# Antibody recognition of a DUF1858 domain-containing protein

The target was a DUF1858 domain-containing protein from a Candidatus Woesearchaeota archaeon.

Target sequence: MENEPKIKANKGMSFFELIEKFPQSTEILQNNGLHCMGCMMAKVESVEQGCKMHGMDDAQIDKMIEEINGEVPNKKTDN

Starting Fv, with heavy (HC) and light (LC) chains each numbered sequentially: VH: EVQLLESGGDLIQPGGSLRLSCAASGVTVSDYYMSWVRQAPGKGLEWVSIILVSGTIFYADSVKGRFTISRDNSKNTLYLQMHSLRAEDTAVYYCARNTFFPGMDVWGKGTTVTVSS VL: DIVMTQSPSFLSASVGDRVTITCRASQGIISALAWYQQKPGKAPKLLIQAASTLQSGVPSRFSGSGSGTEFTLTISSLQPEDFATYYCQQSFDTPFTFGQGTKVEIK

Predicted complex (target, then binder):
């Protein structure tokens, strides 16, 4: 039970910060094809910027972030 | 289709300055990491510089303090400003678009810089 | 700087041969490695990134493997158009260094 508002994952975080604070994000990132990023790049680039470079639109990015935060059931749209 | 076209290569004396341009079409340069890579005659590839989407910049040690990478988003153009040129800077200079990983998946045709007395 | 060492520096092979080029990093780079092909007078072409991910439009006879410090590029059946110089490049940390290249000559 949380005693104060938790910091949620957001697309402005670096990939390094996201993985460090939200370890569950590793599998979700891999499922979106966002694996094996150089160490330096992971520390300086935001999730939003990297995802856009990977060809994801805003809706796809937002959905991924919602999944990391537990706001969308995992695999509910396993088309 | 994505295309990159370099220009501005020339014959120049040691100590001179030169600005290379890379005009992009089919891609917005500010949406991607962009790199400069050079290749001296008969030699291998040497990475020179990268500019990230964030605007963060890295340089090879051999060019730090002499070269400046930049971009002009209104012209969709990447630049390499070179100062204090040396004979060892003689090369074909390529601009390239980096992927997320960040391999370079689109390359220009190159522009030739010759630094000679 | 992370030093990338390719072997061999030169090779000569016949059409249909299986060709393997090795790239070694001076420190661990996980899988942050790309392979490029360059033909004379032309810009390099990306073949493989992330050690093993084949780029769109690259023939399936090309494959990459490895992690950590040792990586290989394999051409399963060499074709005449594969005459070129091949470079590896690490993308783990700046400067993003290239190997010295491997020139492949077709007999």
């Amino acid at each position: 039970m949380e005693n104060e508002p938790k910091i949620k994952a957001n697309k402005g975080m670096s990939f390094f910060e996201l993985i460090e604070k939200f370890p569950q994000s590793t599998e979700i990132l891999q499922n979106n094809g966002l694996h094996c990023m150089g160490c330096m790049m992971a520390k300086v680039e935001s999730v939003e910027q990297g995802c856009k470079m990977h060809g994801m639109d805003d809706a796809q990015i937002d959905k991924m972030i919602e999944e990391i935060n537990g706001e969308v059931p995992n695999k509910k749209t396993d088309n | 289709e994505v295309q990159l076209l370099e220009s501005g290569g020339d014959l120049i004396q040691p100590g001179g300055s030169l600005r290379l341009s890379c005009a992009a079409s089919g891609v917005t340069v500010s949406d991607y990491y962009m790199s400069w890579v050079r290749q001296a005659p008969g030699k291998g590839l040497e990475w020179v510089s990268i500019i990230l989407v964030s605007g963060t910049i890295f340089y090879a040690d051999s060019v730090k303090g002499r070269f400046t990478i930049s971009r002009d988003n209104s012209k969709n153009t990447l630049y390499l400003q070179m100062h204090s040129l040396r004979a060892e800077d003689t090369a074909v200079y390529y601009c390239a678009r980096n992927t997320f990983f960040p391999g370079m998946d689109v390359w220009g045709k190159g522009t030739t810089v010759t630094v000679s007395s | 700087d992370i030093v990338m060492t390719q072997s061999p520096s030169f090779l000569s092979a016949s059409v249909g041969d299986r060709v393997t080029i090795t790239c070694r990093a001076s420190q661990g780079i996980i899988s942050a490695l790309a392979w490029y092909q360059q033909k004379p007078g032309k810009a390099p072409k990306l073949l493989i990134q992330a050690a093993s991910t084949l780029q769109s439009g690259v023939p399936s006879r090309f494959s990459g493997s490895g992690s950590g410090t040792e990586f290989t590029l394999t051409i399963s059946s060499l074709q005449p158009e594969d005459f070129a110089t091949y470079y590896c490049q690490q993308s783990f940390d700046t400067p993003f260094t290239f190997g010295q290249g491997t020139k492949v000559e077709i007999k």

All structures and outcomes described here are computational predictions, and none was measured in a laboratory.

## HC I50T

With HC I50T, the antibody was predicted to bind less strongly than its parent, the best design up to that point. HC I50, in CDR-H2, had only grazed target M41, and the mutant could not be placed reliably on the target. So small a contact hardly explained the loss, and the parent was kept.

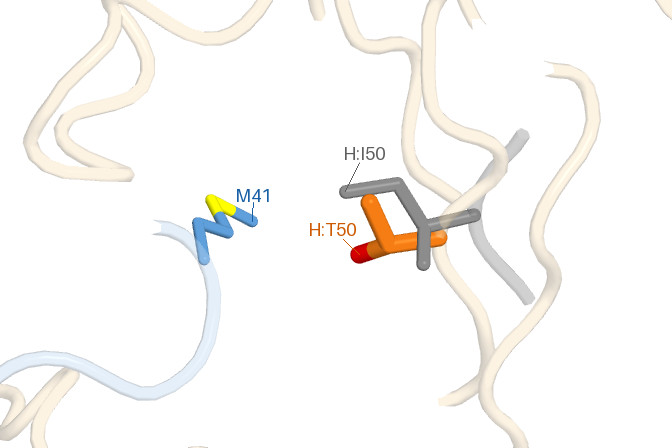
HC I50T near target M41, with the old side chain gray, the new one orange and target residues blue. Only one of the repeated predictions is pictured each time, with dashes for its possible hydrogen bonds; the text goes by what most predictions agree on, which may be fewer bonds.

## HC I50K/HC P102Y/LC F92H

In the HC I50K/HC P102Y/LC F92H variant, predicted binding was weaker than in the parent. HC P102, in CDR-H3, had rested on target M41, which HC I50 brushed. LC F92, in CDR-L3, had packed against target C39 and formed main-chain hydrogen bonds with C39 and M40. The variant yielded no dependable binding geometry, and no single mutation could be blamed.

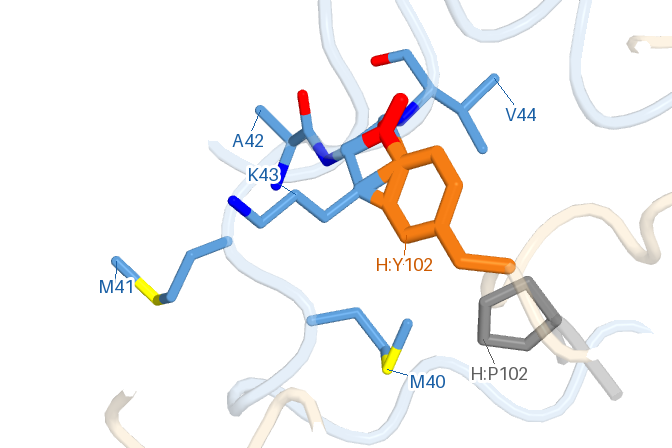
HC P102Y beside target residues M40 to V44.

## HC Y32S

HC Y32S made no appreciable difference to predicted complex formation. The CDR-H1 tyrosine had lain against target M53, which serine scarcely reached, and the main-chain bond from LC F92 to target M40 also disappeared. Both contacts seemed dispensable in this setting, but the parent stayed.

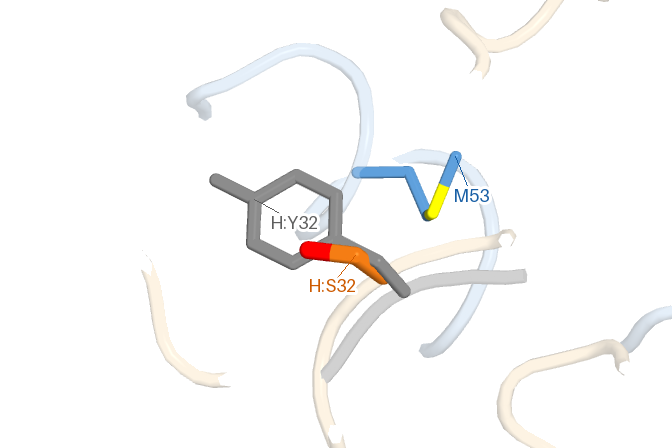
HC Y32S beside target M53.

## HC S54F/HC F101Y

Given HC S54F/HC F101Y, predicted binding dropped. HC S54, in CDR-H2, had hydrogen-bonded to target E45, while HC F101, in CDR-H3, had packed against target C36 and H54. Phenylalanine lacks the hydroxyl needed for the serine's bond, but with two mutations and no reliable model of the complex, the cause remained open.

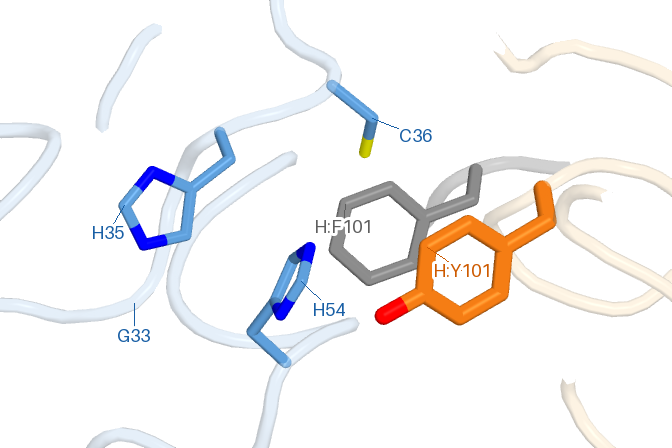
HC F101Y with target G33, H35, C36 and H54.

## LC F92N

LC F92N had the advantage over the parent in predicted binding. Asparagine preserved the packing on target C39 and the main-chain bonds to C39 and M40, and added a hydrogen bond to the C39 backbone. An amide probably suited this exposed stretch of main chain better than a nonpolar ring. Elsewhere, HC F58 replaced HC L52 against target V44, and LC A50 left target C36. This design became the parent.

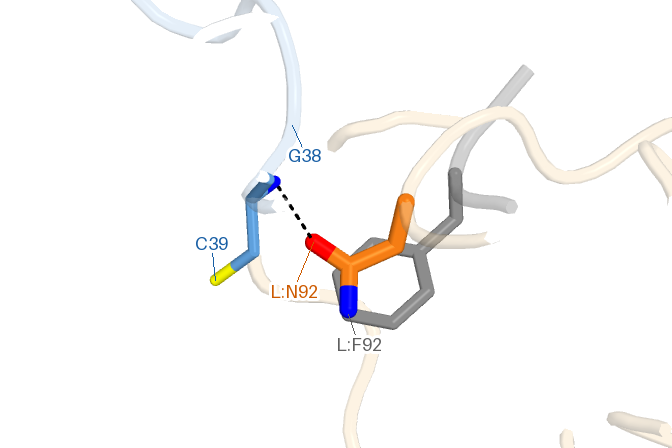
LC F92N beside target G38 and C39.

## LC S31D

LC S31D had essentially no effect on predicted affinity. The CDR-L1 serine had only skimmed target C36, whereas aspartate packed against it and hydrogen-bonded to the backbone of M37 and G38, as suits a carboxylate facing main-chain NH groups. Meanwhile, HC F100 gave up target L34 and M37 and gained M41. Gains and losses may have cancelled, and the mutation was not adopted here.

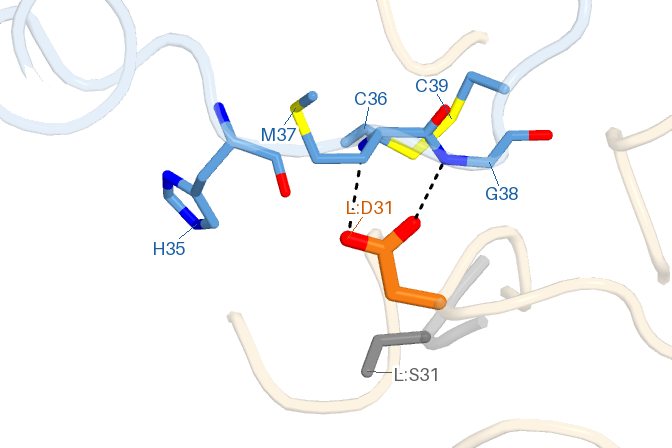
LC S31D along the target loop from H35 to C39.

## HC V53R

With HC V53R, the antibody was expected to bind more strongly. In the parent, this CDR-H2 valine made only glancing contact with target M53. Arginine hydrogen-bonded to target Q49 and lay along Q49, K52 and M53, while HC Y32 regained its packing on M53. A long side chain with a polar tip apparently matched this partly polar helix surface. The mutation was carried forward.

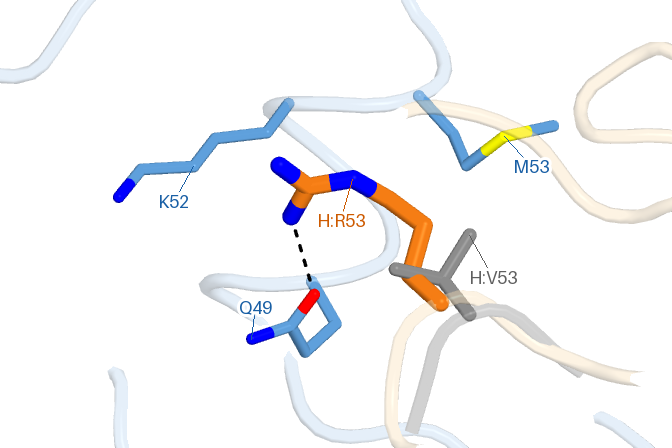
HC V53R with target Q49, K52 and M53.

## HC F101P/LC S31D/LC S91W

In the HC F101P/LC S31D/LC S91W variant, modelled binding was stronger than in the parent. HC F101 had leaned on target H35 and H54, whereas proline settled against G33, L34 and C36. LC D31 kept the serine's contact with target C36 and added hydrogen bonds to H35 and the M37 and G38 backbone. LC S91 had merely brushed target M37 and G38, but tryptophan packed on M41 and made a main-chain bond with M40.

HC F100 also gained target M41, A42 and M53. Since LC S31D alone had been neutral, the benefit presumably required at least one of its companions. All three mutations entered the parent.

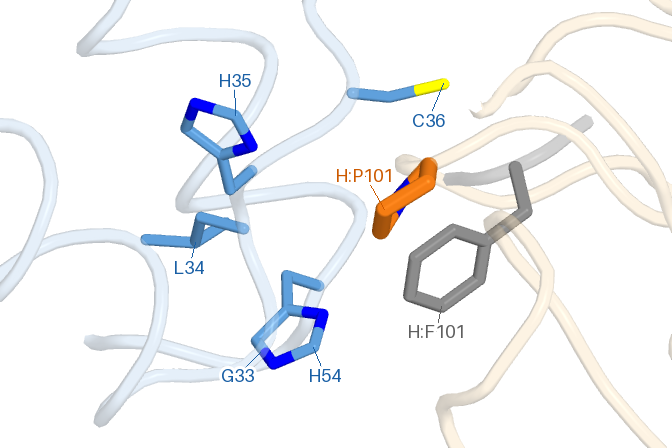
HC F101P with target G33 to C36 and H54.

## HC P101Q/LC F96L

HC P101Q/LC F96L brought a large loss in predicted complex formation. Glutamine exchanged the proline's fit against target G33, L34 and C36 for faint contacts with H35, C36 and M41. In CDR-L3, leucine retained the phenylalanine's contact with target M40 but lost M41. HC F100 also lost its backbone hydrogen bond to target H54. Either mutation could have loosened the interface, and neither was kept.

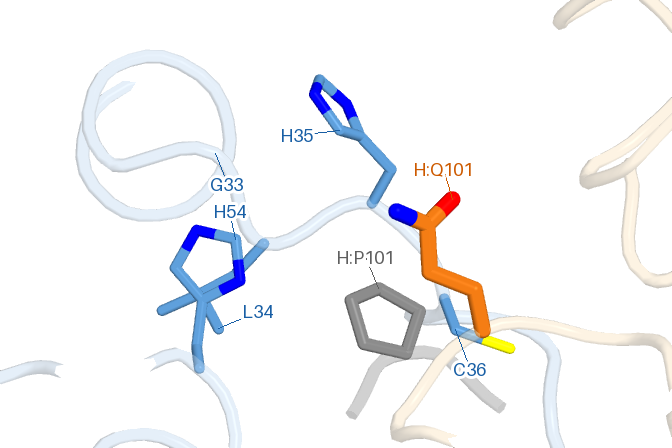
HC P101Q with target G33 to C36 and H54.

## HC F100L

Given HC F100L, predicted binding fell sharply. The CDR-H3 phenylalanine had packed among target F15, L34, M41, A42, G50 and M53, with a backbone hydrogen bond to H54. Leucine retained only F15, G50 and M53, and HC Y33 lost its bond to target E45. Hydrophobicity alone was evidently insufficient: this pocket seemed to need the reach and flat face of an aromatic ring.

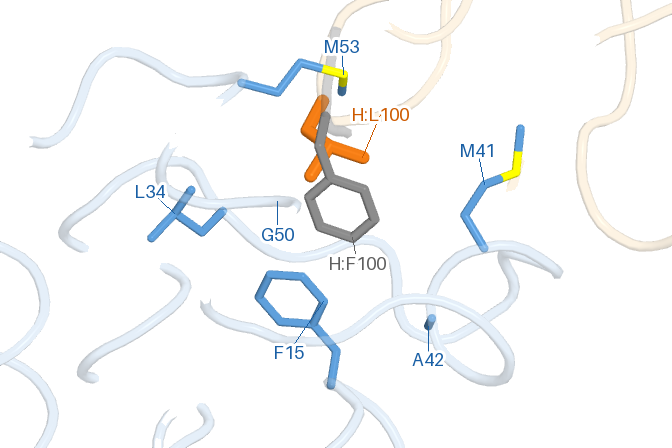
HC F100L among target F15, L34, M41, A42, G50 and M53.

## HC Y33W

Against the parent, HC Y33W came out ahead in computed binding. The CDR-H1 tyrosine had packed on target M41, E45 and M53 and hydrogen-bonded to E45. Tryptophan preserved these interactions and extended to M40 and V44. The indole probably helped by covering more nonpolar surface while still offering a hydrogen-bond donor, even though LC W91 and LC F96 lost contact with target M41. This design became the parent.

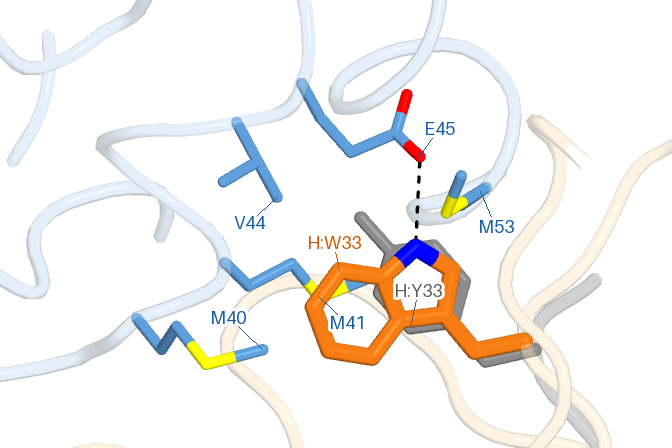
HC Y33W with target M40, M41, V44, E45 and M53.

## LC D31P

The predicted effect of LC D31P on affinity was strongly detrimental. Aspartate had packed on target C36 and bonded to the M37 and G38 backbone, whereas proline made no persistent contact. Its neighbors suffered too, with LC I30 leaving target M37 and LC A32 leaving G38 and C39. Because serine had earlier served as well as aspartate, the damage may have reflected distortion of CDR-L1 as much as the missing carboxylate.

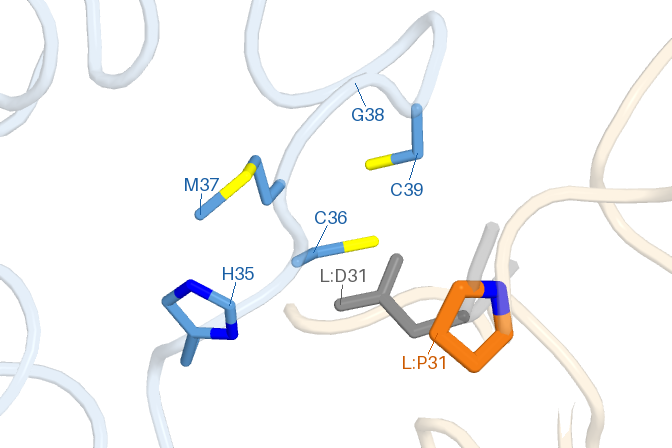
LC D31P along target H35 to C39.

## HC P101W

With HC P101W, the antibody was predicted to bind far less strongly. Tryptophan kept the proline's contacts with target L34 and C36, lost G33 and reached F15 and H35. However, HC T99 lost its hydrogen bond to the target M53 backbone, and HC F100 lost both its bond to H54 and its packing on A42. The bulky ring seemingly won contacts at the expense of the seating of CDR-H3.

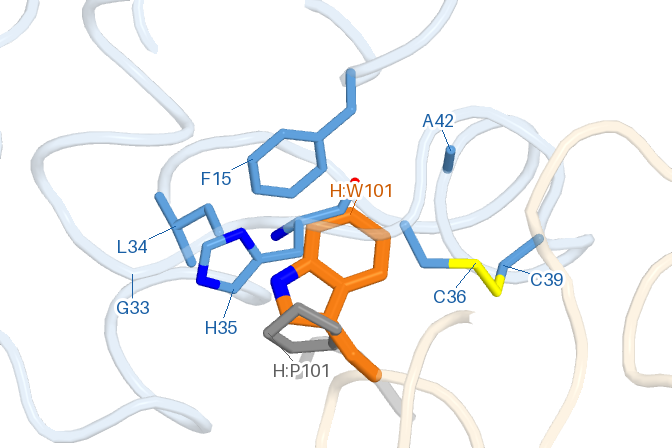
HC P101W near target F15, G33 to C36, C39 and A42.

## HC T99I/HC P102M/LC D31Y

In the HC T99I/HC P102M/LC D31Y variant, predicted binding was much weaker than in the parent. Isoleucine, lacking a hydroxyl, lost the threonine's bond to the target M53 backbone and only grazed M41 and M53. Methionine kept target C39 but not the proline's contacts with C36 and M41. Tyrosine packed on target H35 and C36 and bonded to the M37 backbone, but lost the aspartate's bond to G38. Their individual costs could not be separated.

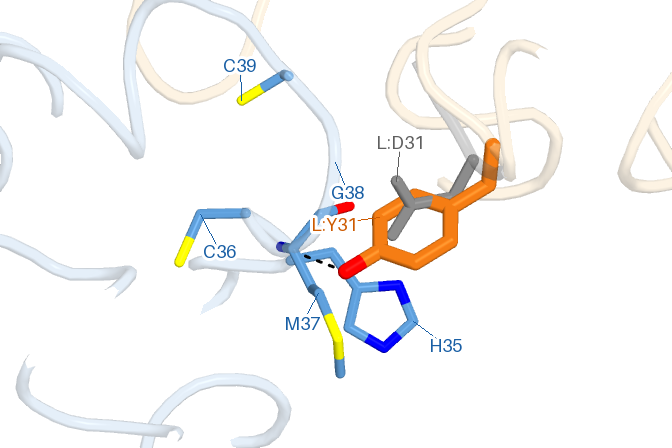
LC D31Y along target H35 to C39.

## HC W33R

HC W33R led to a loss in predicted complex formation. Arginine formed a salt bridge with target E45 and still packed on M41, E45 and M53, but surrendered the tryptophan's contacts with M40 and V44. HC R53 simultaneously lost its own salt bridge to E45. The charge pair had thus only changed hands, which probably could not repay the lost aromatic packing.

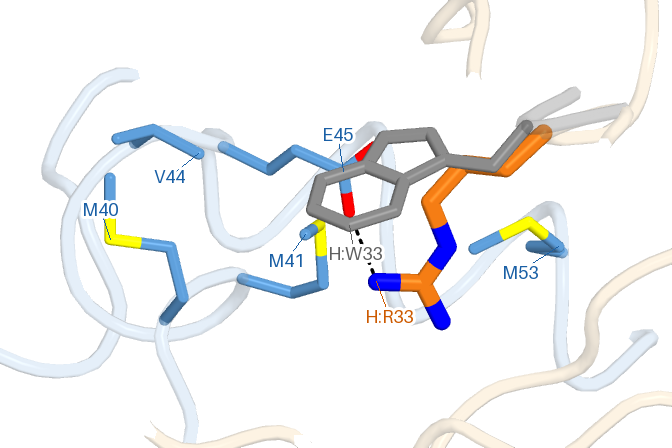
HC W33R with target M40, M41, V44, E45 and M53.

## HC P101F/HC P102G/LC I30D

Given HC P101F/HC P102G/LC I30D, computed binding dropped steeply. HC F101 touched target H35 and C36 but missed the proline's G33 and L34. HC G102 kept none of its predecessor's packing on target C36, C39 and M41, and LC D30 retained target G38 but lost M37. The HC R53 salt bridge and HC T99 hydrogen bond also vanished. Removing both prolines may have slackened CDR-H3, although the LC mutation could have contributed.

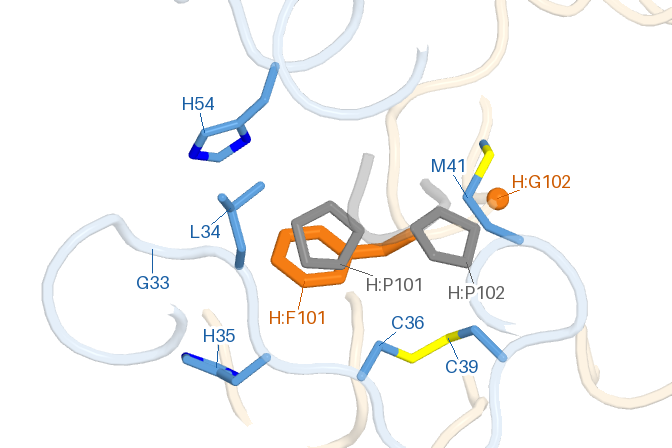
HC P101F/HC P102G with target G33 to C36, C39, M41 and H54.

## HC L52P/HC N98L

HC L52P/HC N98L held the advantage over the parent in predicted binding. HC L52 had brushed target M40 and V44, and proline made no lasting contact. At HC 98, in CDR-H3, asparagine had grazed target M41, and leucine grazed M41 and M53. HC P102 lost target C36. These contacts did not explain the gain, which may have arisen from loop conformation. Both mutations were retained.

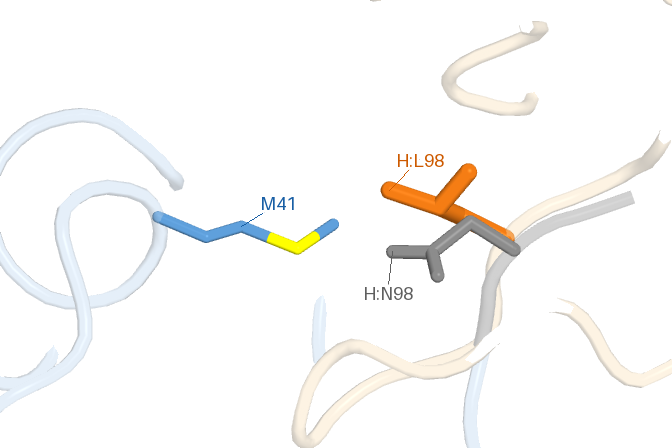
HC N98L near target M41.

## The final design

The best design combined HC Y33W/L52P/V53R/N98L/F101P with LC S31D/S91W/F92N. It was predicted to bind far better than the starting antibody, through a confidently modelled interface.

Final sequence: VH: EVQLLESGGDLIQPGGSLRLSCAASGVTVSDYWMSWVRQAPGKGLEWVSIIPRSGTIFYADSVKGRFTISRDNSKNTLYLQMHSLRAEDTAVYYCARLTFPPGMDVWGKGTTVTVSS VL: DIVMTQSPSFLSASVGDRVTITCRASQGIIDALAWYQQKPGKAPKLLIQAASTLQSGVPSRFSGSGSGTEFTLTISSLQPEDFATYYCQQWNDTPFTFGQGTKVEIK

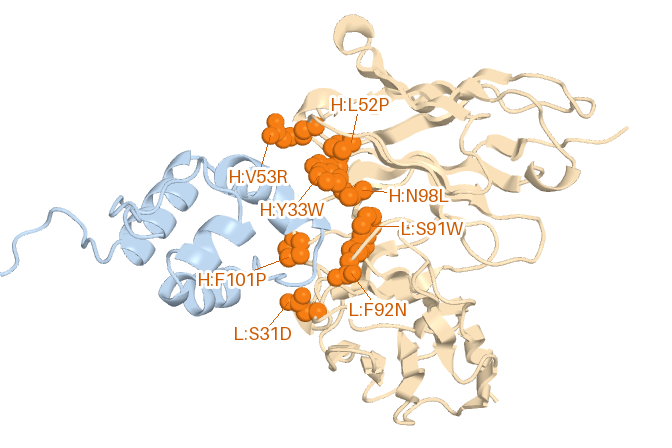
The final complex, with the target pale blue, the antibody pale orange and mutated side chains as orange spheres.

## What the predictions favored

The predictions favored aromatic side chains on the target's nonpolar surface: phenylalanine at HC 100, in the pocket formed by F15, L34, M41, A42 and G50, and tryptophan at HC 33, spanning M40, M41, V44 and M53 while bonding to E45. Arginine suited HC 53, where it ultimately paired with target E45 and packed on Q49. Compact prolines at HC 101 and HC 102 fitted the surface from target G33 to M41, beside HC T99 bonding to the M53 backbone, although HC 99 and HC 102 were never varied alone.

On the LC side, the target's exposed backbone from M37 to M40 was matched by hydrogen-bonding partners: asparagine at LC 92, which finally bonded to G38, aspartate at LC 31 and the main chain of LC W91. The last two helped only as part of a combination, as did HC P52 and HC L98.

The predictions argued against leucine at HC 100, tryptophan at HC 101, arginine at HC 33, threonine at HC 50 and proline at LC 31. New contacts were of little predicted value when they came at the cost of established ones nearby.